Designing a minibinder against dTDP-4-dehydrorhamnose 3,5-epimerase

The starting design is a 72-residue helical minibinder that lays its first two helices across loops and helical segments near the C-terminus of its target, dTDP-4-dehydrorhamnose 3,5-epimerase. None of these binders has been made or assayed; their structures and binding are computed predictions.

Target: MNIEKTFIADLVVLNPSIYNDERGYFFEAYNQSKFNKNGIEYQFIQDNQSFSKRGVIRGLHLQINPFAQAKLVRVLEGEILDVAVDLRKNSPTYGKHFSVVLSSENKKQLMVPHGFAHGFSVLSETASVLYKVDQIYHKESERGIRYDDPILAIDWQINPEEVIVSEKDLILPSLNEVNWSFE

Starting design: MEKEEVREALNELFRAIKEMKGTEKEFKEFQRFNMKIVRRAKKNPDDPEALKELFKEIKEFRKKMLERIKKR

Backbone model:
């Protein structure tokens, strides 16, 4: 596998080694030993899967300590724009975001560390997204930043008239309104 | 007129809608407007006349939206 560093420390894109033949393809989407040897040492304990239509935006979400989650994100079918926002209090990239297209075709994965708010927009007609987490869901630790924060100015690559988003995500705070931090 | 002032005005409008208990429909209307304004601000980041026009549009949108919320 190949690891692409981003301009944000610890946020990386993974490119799997893909083996093709006349039947199709094979790749190791996750291999703990090989990931550990490449410095990705999270202990994933749960897989989450979602199905969403074009125009759906989910996020931006995180859990704060001691229930922080790292997320290994990949697409089983379709294409998304995957987005992570660095919310680590003392990071030199605090409040910066990175986005990458993940798809069943490109087989890329995004390794989202603890302390990032995460979300995605659905660019294809449908998308099925699977992500591994290293911590269970904890409602009281949930925090979020609204996807349309004008200071973040994330380009979700969706026509604004076509956006589909939950009421919960519409009313999340802007980054300058939060009363919490990620240590 | 600065790009940051446009962004701050949009955040202030979001807070006002939230404080006045805006509905899901009103938040969706705001977010469509917000995303369009942000895109236009990105295209003209150092054009003070373009940014001044965006700020005027924000003021007009704010007036209409908050008056509508107040009436219901």
């Amino acid at each position: 596998m190949n690891i692409e560093k981003t301009f944000i420390a610890d946020l990386v894109v993974l490119n799997p080694s893909i083996y093709n033949d006349e039947r199709g393809y094979f790749f190791e989407a996750y291999n703990q030993s090989k990931f550990n040897k490449n410095g990705i040492e999270y202990q994933f304990i749960q897989d989450n899967q979602s199905f969403s239509k074009r125009g759906v935006i989910r996020g931006l979400h995180l859990q704060i300590n001691p229930f922080a989650q790292a997320k290994l994100v990949r697409v089983l079918e379709g294409e998304i724009l995957d987005v992570a926002v660095d919310l680590r209090k003392n990071s030199p990239t605090y409040g910066k975001h990175f986005s990458v297209v993940l798809s069943s075709e490109n087989k890329k994965q995004l390794m989202v560390p603890h302390g990032f708010a995460h979300g995605f927009s659905v660019l294809s007609e449908t998308a099925s997204v699977l992500y591994k987490v290293d911590q269970i869901y904890h409602k009281e630790s949930e925090r979020g930043i609204r996807y349309d924060d004008p200071i973040l100015a994330i380009d979700w690559q969706i026509n604004p008239e076509e956006v589909i988003v939950s009421e919960k995500d519409l009313i999340l705070p802007s980054l300058n309104e939060v009363n919490w931090s990620f240590e | 007129m600065e790009k940051e002032e446009v962004r701050e005005a949009l955040n202030e409008l979001f807070r006002a809608i939230k404080e006045m208990k805006g509905t899901e429909k009103e938040f969706k209307e705001f977010q469509r407007f917000n995303m369009k304004i942000v895109r236009r601000a990105k295209k003209n980041p150092d054009d003070p006349e373009a940014l001044k026009e965006l700020f005027k549009e924000i003021k007009e949108f704010r007036k209409k939206m908050l008056e509508r919320i107040k009436k219901r």

Below, residues with three-digit numbers belong to the target and all others to the binder. On helix 1, R7, L10 and N11 gather around target P150, F14 rests against R146 and I171, and R15 forms a salt bridge with E177. On helix 2, F27, K28 and Q31 meet L170, N34 hydrogen-bonds to D148, and R32 and K36 pair with E161. Each new design is built on, and compared with, the best so far, called the incumbent.

The first substitution, F14H on helix 1, is predicted to be helpful. Histidine keeps the phenylalanine's contacts with R146 and I171 and adds hydrogen bonds to R146 and the L170 backbone. The site appears to suit a flat ring that can also satisfy polar neighbours. This design becomes the incumbent.

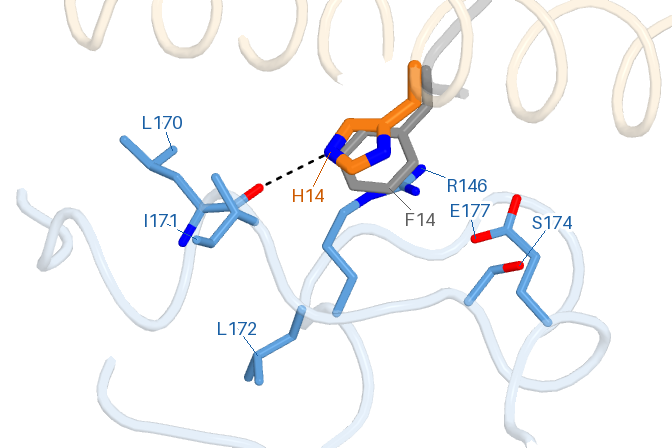
F14H near target R146, L170 and I171, with the old side chain gray, the new one orange and target residues blue. The close-ups each come from a single predicted structure, whose polar contacts are dashed; only those that persist from model to model count as bonds in the text.

With R15N, one position along, predicted binding is much weaker. The salt bridge to E177 gives way to a hydrogen bond from a short, neutral amide, which probably cannot replace arginine's attraction to a carboxylate. R15 stays.

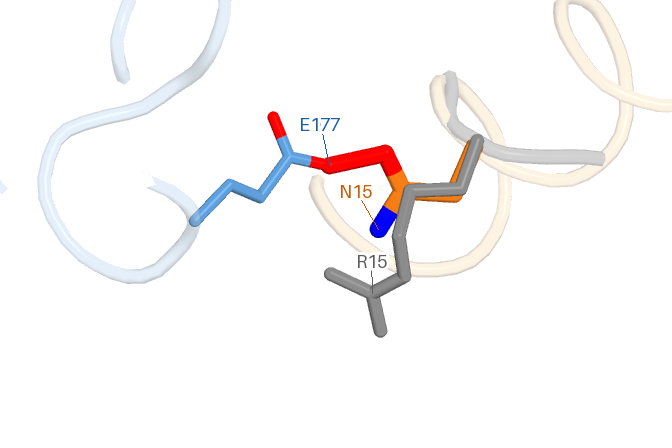
R15N beside target E177.

The design combining E24P, Q31H and R39E on helix 2 scores about level with the incumbent and is not kept. H31 adds hydrogen bonds to D148 and the L170 backbone, and P24 removes a negative charge beside E167. However, E39 loses arginine's hold on P160 and the I158 backbone, and H14 loses its bond to R146. Gains and losses may be cancelling.

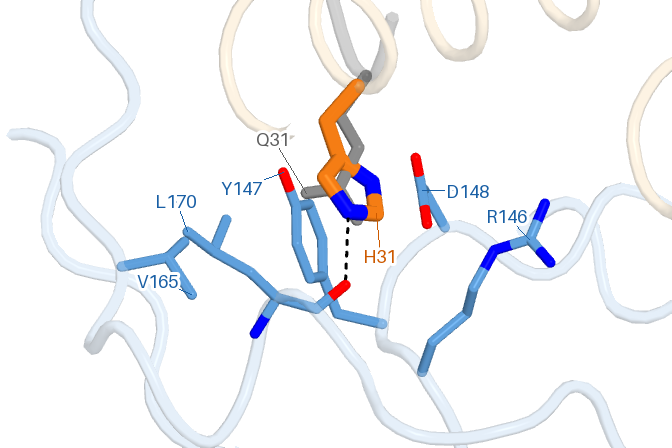
Q31H among target R146, Y147, D148 and L170.

N34A, in the middle of helix 2, is predicted to be very harmful. Asparagine hydrogen-bonds to both the side chain and the backbone of D148, which alanine's methyl group cannot do, and the variant cannot be placed reliably on the target. Since nothing else changes, N34 looks like an anchor, and it is retained.

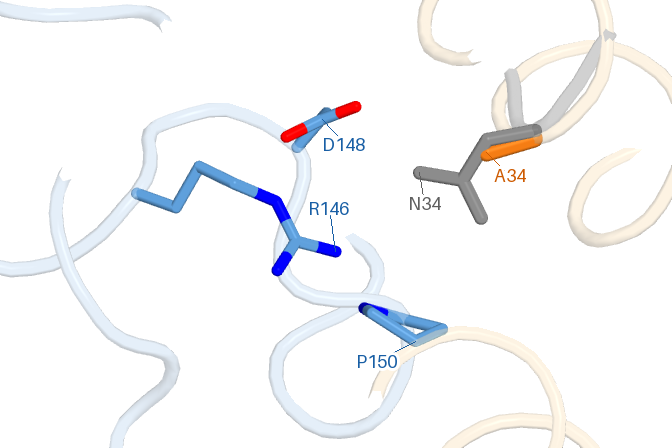
N34A laid onto the earlier design's pose, near target R146, D148 and P150.

Pairing H14Q with R32Y gives a design that scores far below the incumbent and is dropped. Glutamine lacks the ring that lies against R146 and I171, and tyrosine lacks the charge that pairs with E161. Either loss could matter, but the modelled complex is too uncertain to show what the new side chains do.

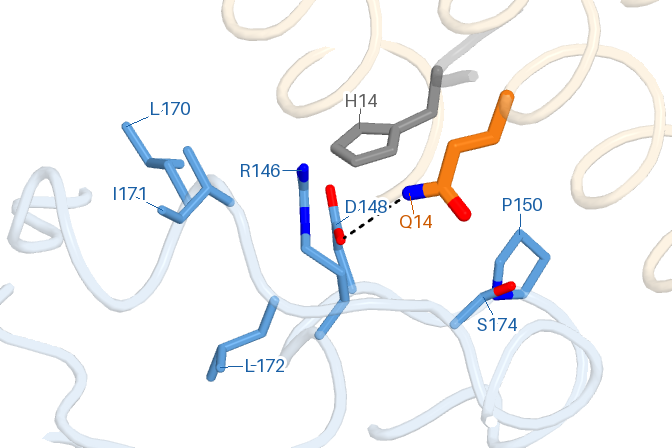
H14Q with target R146, L170 and I171.

R7L and N11I, a turn apart on helix 1, together underperform badly in silico. In the incumbent, R7 hydrogen-bonds to the P150 backbone and lies against P150 and I151, while N11 hydrogen-bonds to R146. Aliphatic side chains cannot make those bonds, and this pair apparently offers too little in exchange. No dependable binding mode emerges, and the incumbent stands.

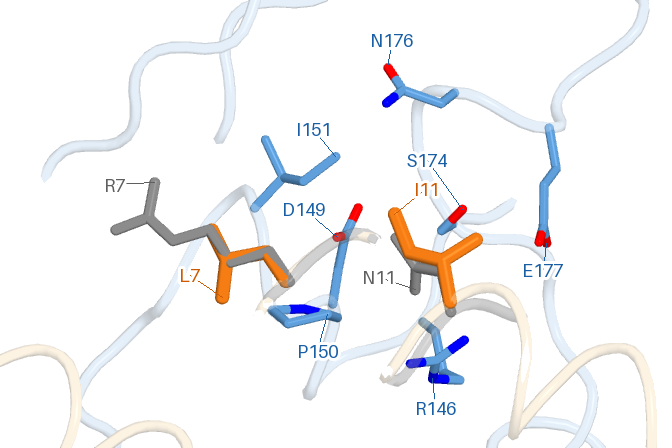
R7L and N11I laid onto the earlier design's pose, near target R146, P150 and I151.

For N11H with N34R, predicted binding is much weaker, so neither is adopted. The binder's placement is unresolved, leaving only the old contacts as a guide: N11 with R146 and P150, and N34 with D148. Arginine might seem a natural partner for aspartate, but together with N34A the result suggests that position 34 needs a compact amide. H11 may share the blame.

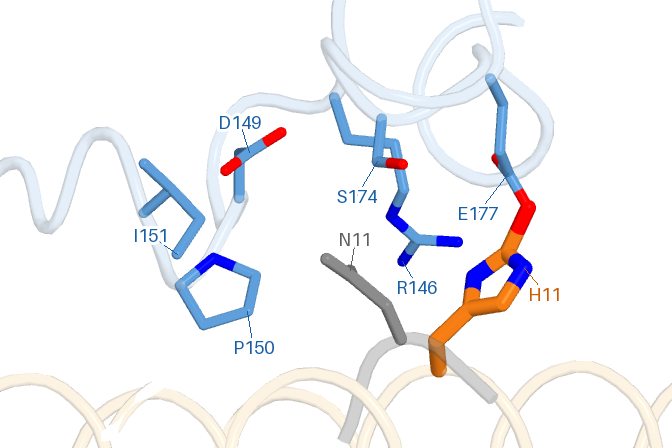
N11H near target R146, P150 and S174.

The helix 2 substitutions F30K and M35F are jointly predicted to be very harmful and are discarded. F30 only grazes R146 and D148, but lysine there would bring positive charge near R146. M35 fits against P160 and V163, where a rigid ring may be harder to accommodate than flexible methionine. Without a trustworthy model of the complex, both explanations are tentative.

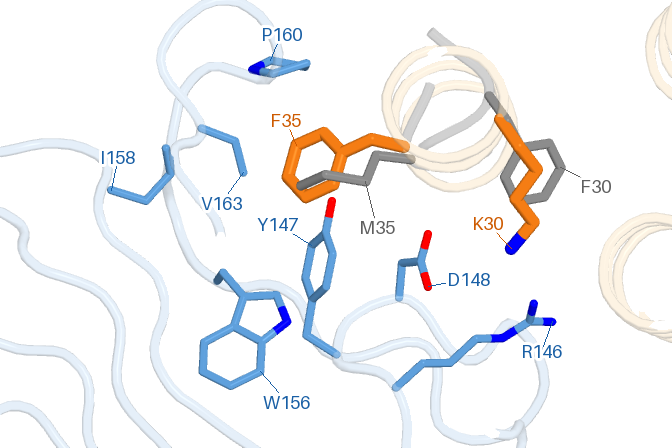
F30K and M35F with target R146, D148, P160 and V163.

A design carrying E24N, K36A and V38M scores far below the incumbent, which remains in place. It removes the like-charge pairing with E167, but also gives up the salt bridge from K36 to E161 and lengthens the side chain facing P150 and A153. Lost attraction or crowding could be responsible, though the binder has no settled position from which to judge.

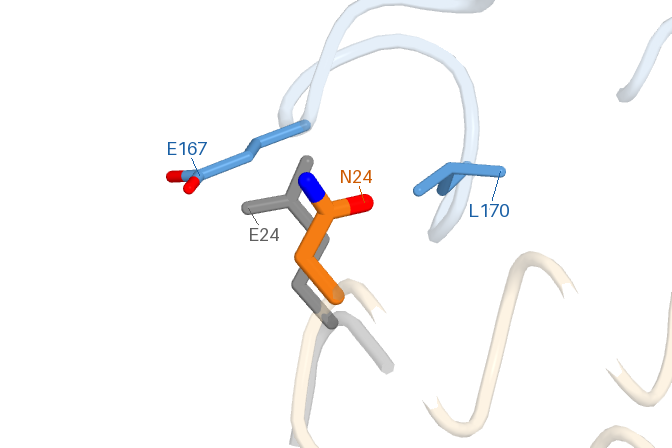
E24N beside target E167 and L170.

K18L, F27L and Q31H together outperform the incumbent in silico. L18 trades a hydrogen bond to the I171 backbone for nonpolar contact with that residue, while L27 meets L170 and I171 more lightly than phenylalanine does. H31 keeps glutamine's contacts with Y147 and L170, reaches R146, and hydrogen-bonds to D148 and the L170 backbone. Elsewhere, N11 gains a bond to S174 and K42 settles against A153. H31 is a plausible contributor, but it brings no net gain alongside E24P and R39E, so credit belongs to the set. All three are carried forward.

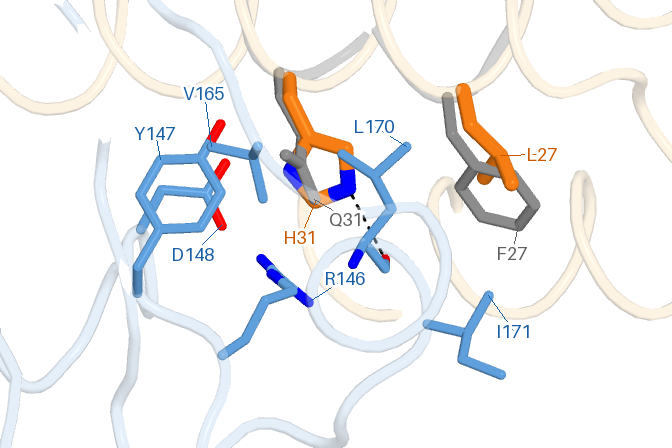
Q31H and F27L with target Y147, D148, L170 and I171.

Predicted binding is weaker with R15D, R32Q and R39S, and the arginines are kept. D15 sets a negative charge beside E177, Q32 touches E161 without a salt bridge, and S39 no longer reaches I158 or P160. This acidic surface seems to prefer long, positive side chains, although the individual costs cannot be separated.

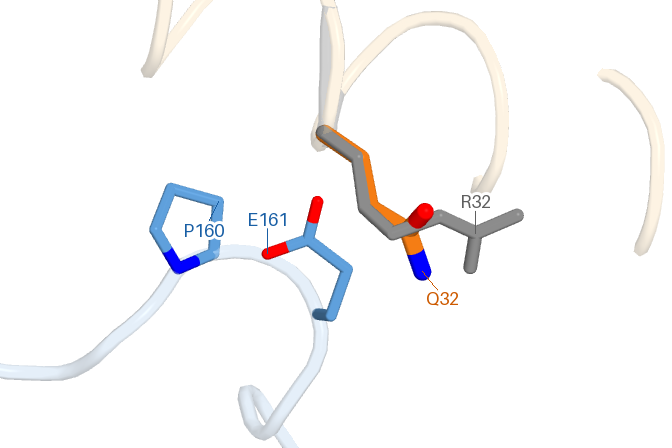
R32Q next to target P160 and E161.

M35Y with K42N scores far below the incumbent and is rejected. Tyrosine stays against P160 and V163, loses Y147, and gains contact with W156, including a backbone hydrogen bond. N42 preserves the bond to the A153 backbone but loses lysine's packing there, while N34 gains a bond to R146. These contacts do not explain so large a drop, though both designs with a ring at position 35 fare poorly.

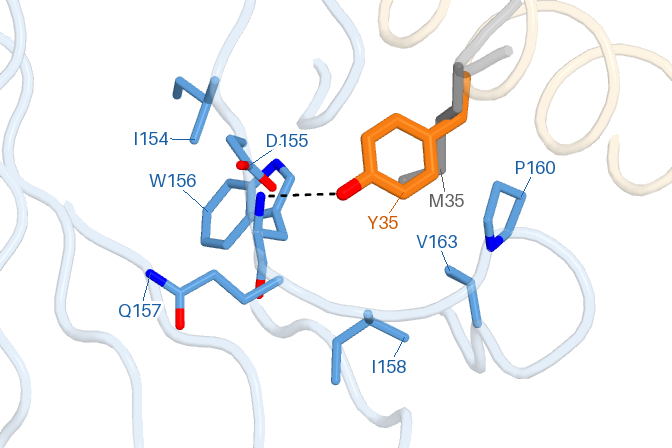
M35Y among target W156, P160 and V163.

The combination of L10K, N11L and F30D is predicted to be very harmful, and the incumbent is unchanged. Charges replace the leucine against P150 and the phenylalanine at the edge of R146, while L11 cannot make asparagine's bonds to R146 and S174. The complex is not modelled with any certainty. The new charges might disturb the interface or the binder's own fold.

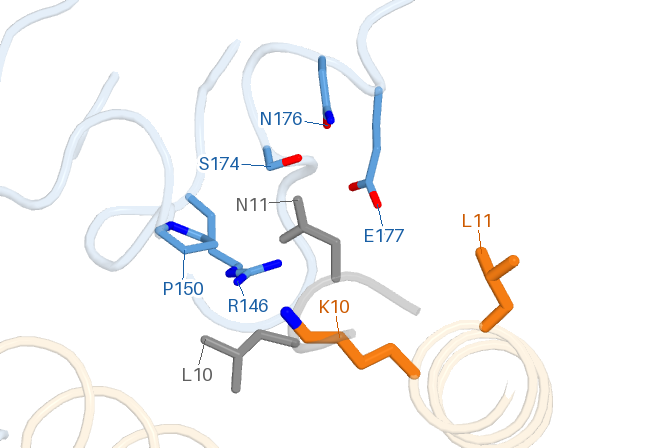
L10K and N11L laid onto the earlier design's pose, near target R146, P150 and S174.

With R7F and N11I, predicted binding is stronger, and this design becomes the incumbent. Both positions give up their hydrogen bonds. F7 lies against P150 and I151, I11 spreads across P150, I151, S174 and E177, and N34 picks up a bond to R146. Recall that N11I does badly alongside R7L. A broad aromatic face may cover the proline better than leucine can, but positions 18, 27 and 31 also differ between those designs, so the comparison does not isolate F7.

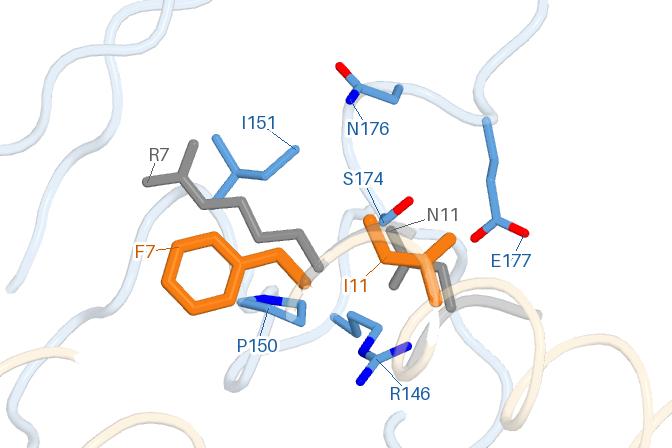
R7F and N11I with target P150, I151, S174 and E177.

G22A, in the loop between the first two helices, is predicted to be harmless. Neither glycine nor alanine makes lasting contact with the target, and the loop seems to tolerate the added methyl group. With nothing gained, G22 stays.

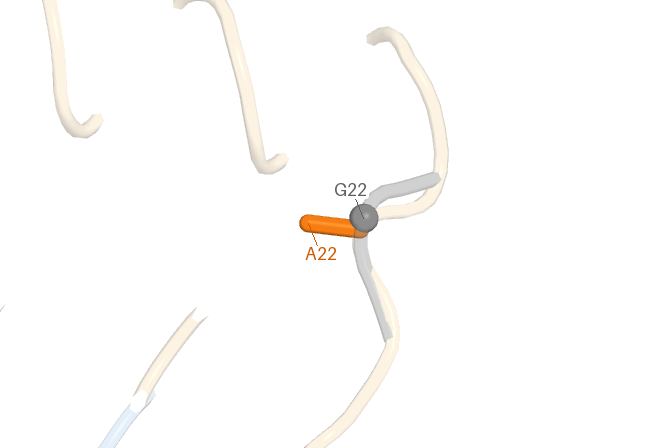
G22A, with no target residue close enough to be drawn.

E24A with K28R performs much like the incumbent in silico and is not adopted. A24 still touches E167 without the like charge, and R28 keeps the contact with L170 while adding a hydrogen bond to the V165 backbone. Both look favorable, so the contacts alone do not account for the flat result.

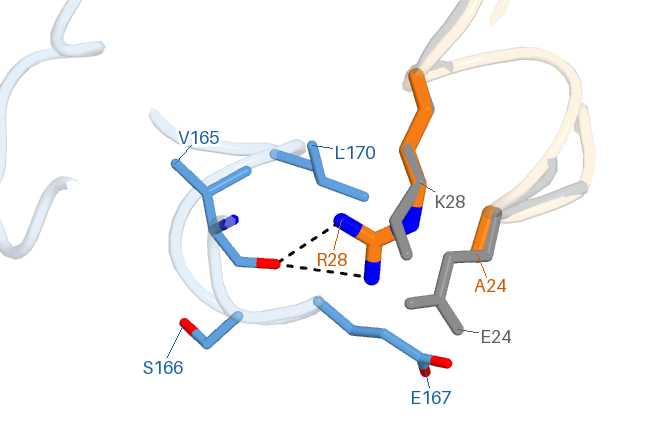
E24A and K28R near target V165, E167 and L170.

The design with E24A, M65I and I69V underperforms in silico and is set aside. A24 again touches E167, and positions 65 and 69, on helix 3, have no consistent target contact before or after. Even so, H14 loses its bond to R146. Because E24A is tolerated alongside K28R, the helix 3 substitutions are the likelier cause, perhaps by altering the support behind the binding helices.

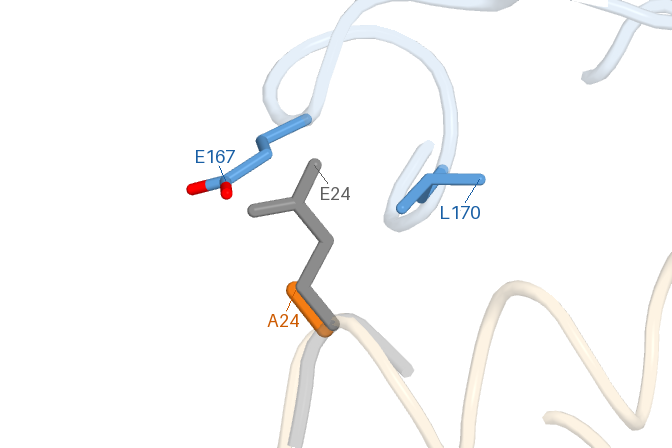
E24A beside target E167 and L170.

Combining G22A and K28R leaves predicted binding about the same, and neither is carried forward. A22 stays clear of the target, while R28 again touches L170 and bonds to the V165 backbone. As G22A alone changes little, that extra bond appears to be worth little too.

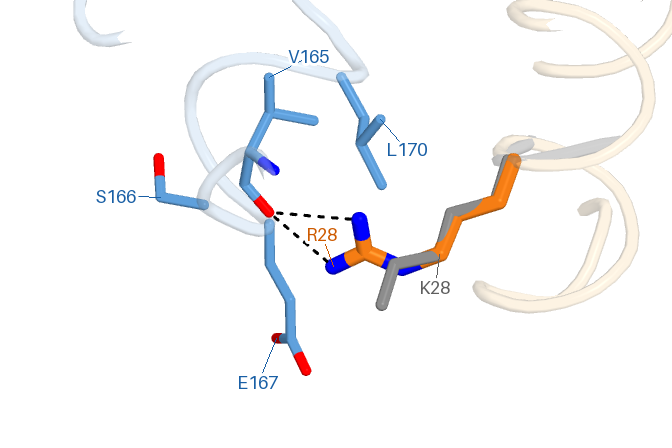
K28R with target V165 and L170.

The best design overall carries R7F, N11I, F14H, K18L, F27L and Q31H. Its predicted binding is much stronger than that of the starting design, and its interface is modelled with confidence.

Final design: MEKEEVFEALIELHRAILEMKGTEKELKEFHRFNMKIVRRAKKNPDDPEALKELFKEIKEFRKKMLERIKKR

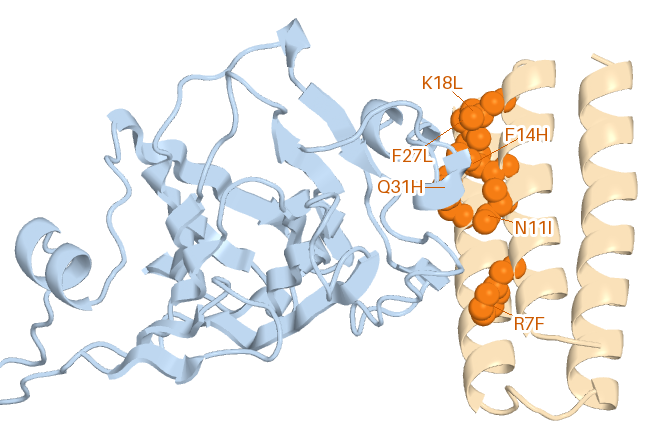
The whole final complex, with the target pale blue, the binder pale orange and side chains that differ from the start as orange spheres.

At the centre of this site, the predictions favor compact polar side chains that engage R146, D148 and the nearby target backbone. Histidine at binder position 14 and asparagine at 34 have the clearest support, since single substitutions test each, and histidine at 31 joins the same network. Around that centre they favor nonpolar cover: F7, L10, I11 and V38 over P150, L18 against I171, L27 against L170, and M35 against P160 and V163. The evidence for these comes from combinations, so F7 and I11 are best kept together, as are L18, L27 and H31.

Toward the edges, the predictions favor long, positive side chains, most clearly arginine at 15 facing E177, and more tentatively R32 and K36 facing E161. They argue against removing N34 or the charge of R15. With less certainty, they also discourage rings at 35, charges at 10 and 30, and reshaping helix 3 at 65 and 69. Positions 22, 24 and 28 tolerate some change without benefit, a reminder that an added hydrogen bond or a removed like charge does not always strengthen predicted binding.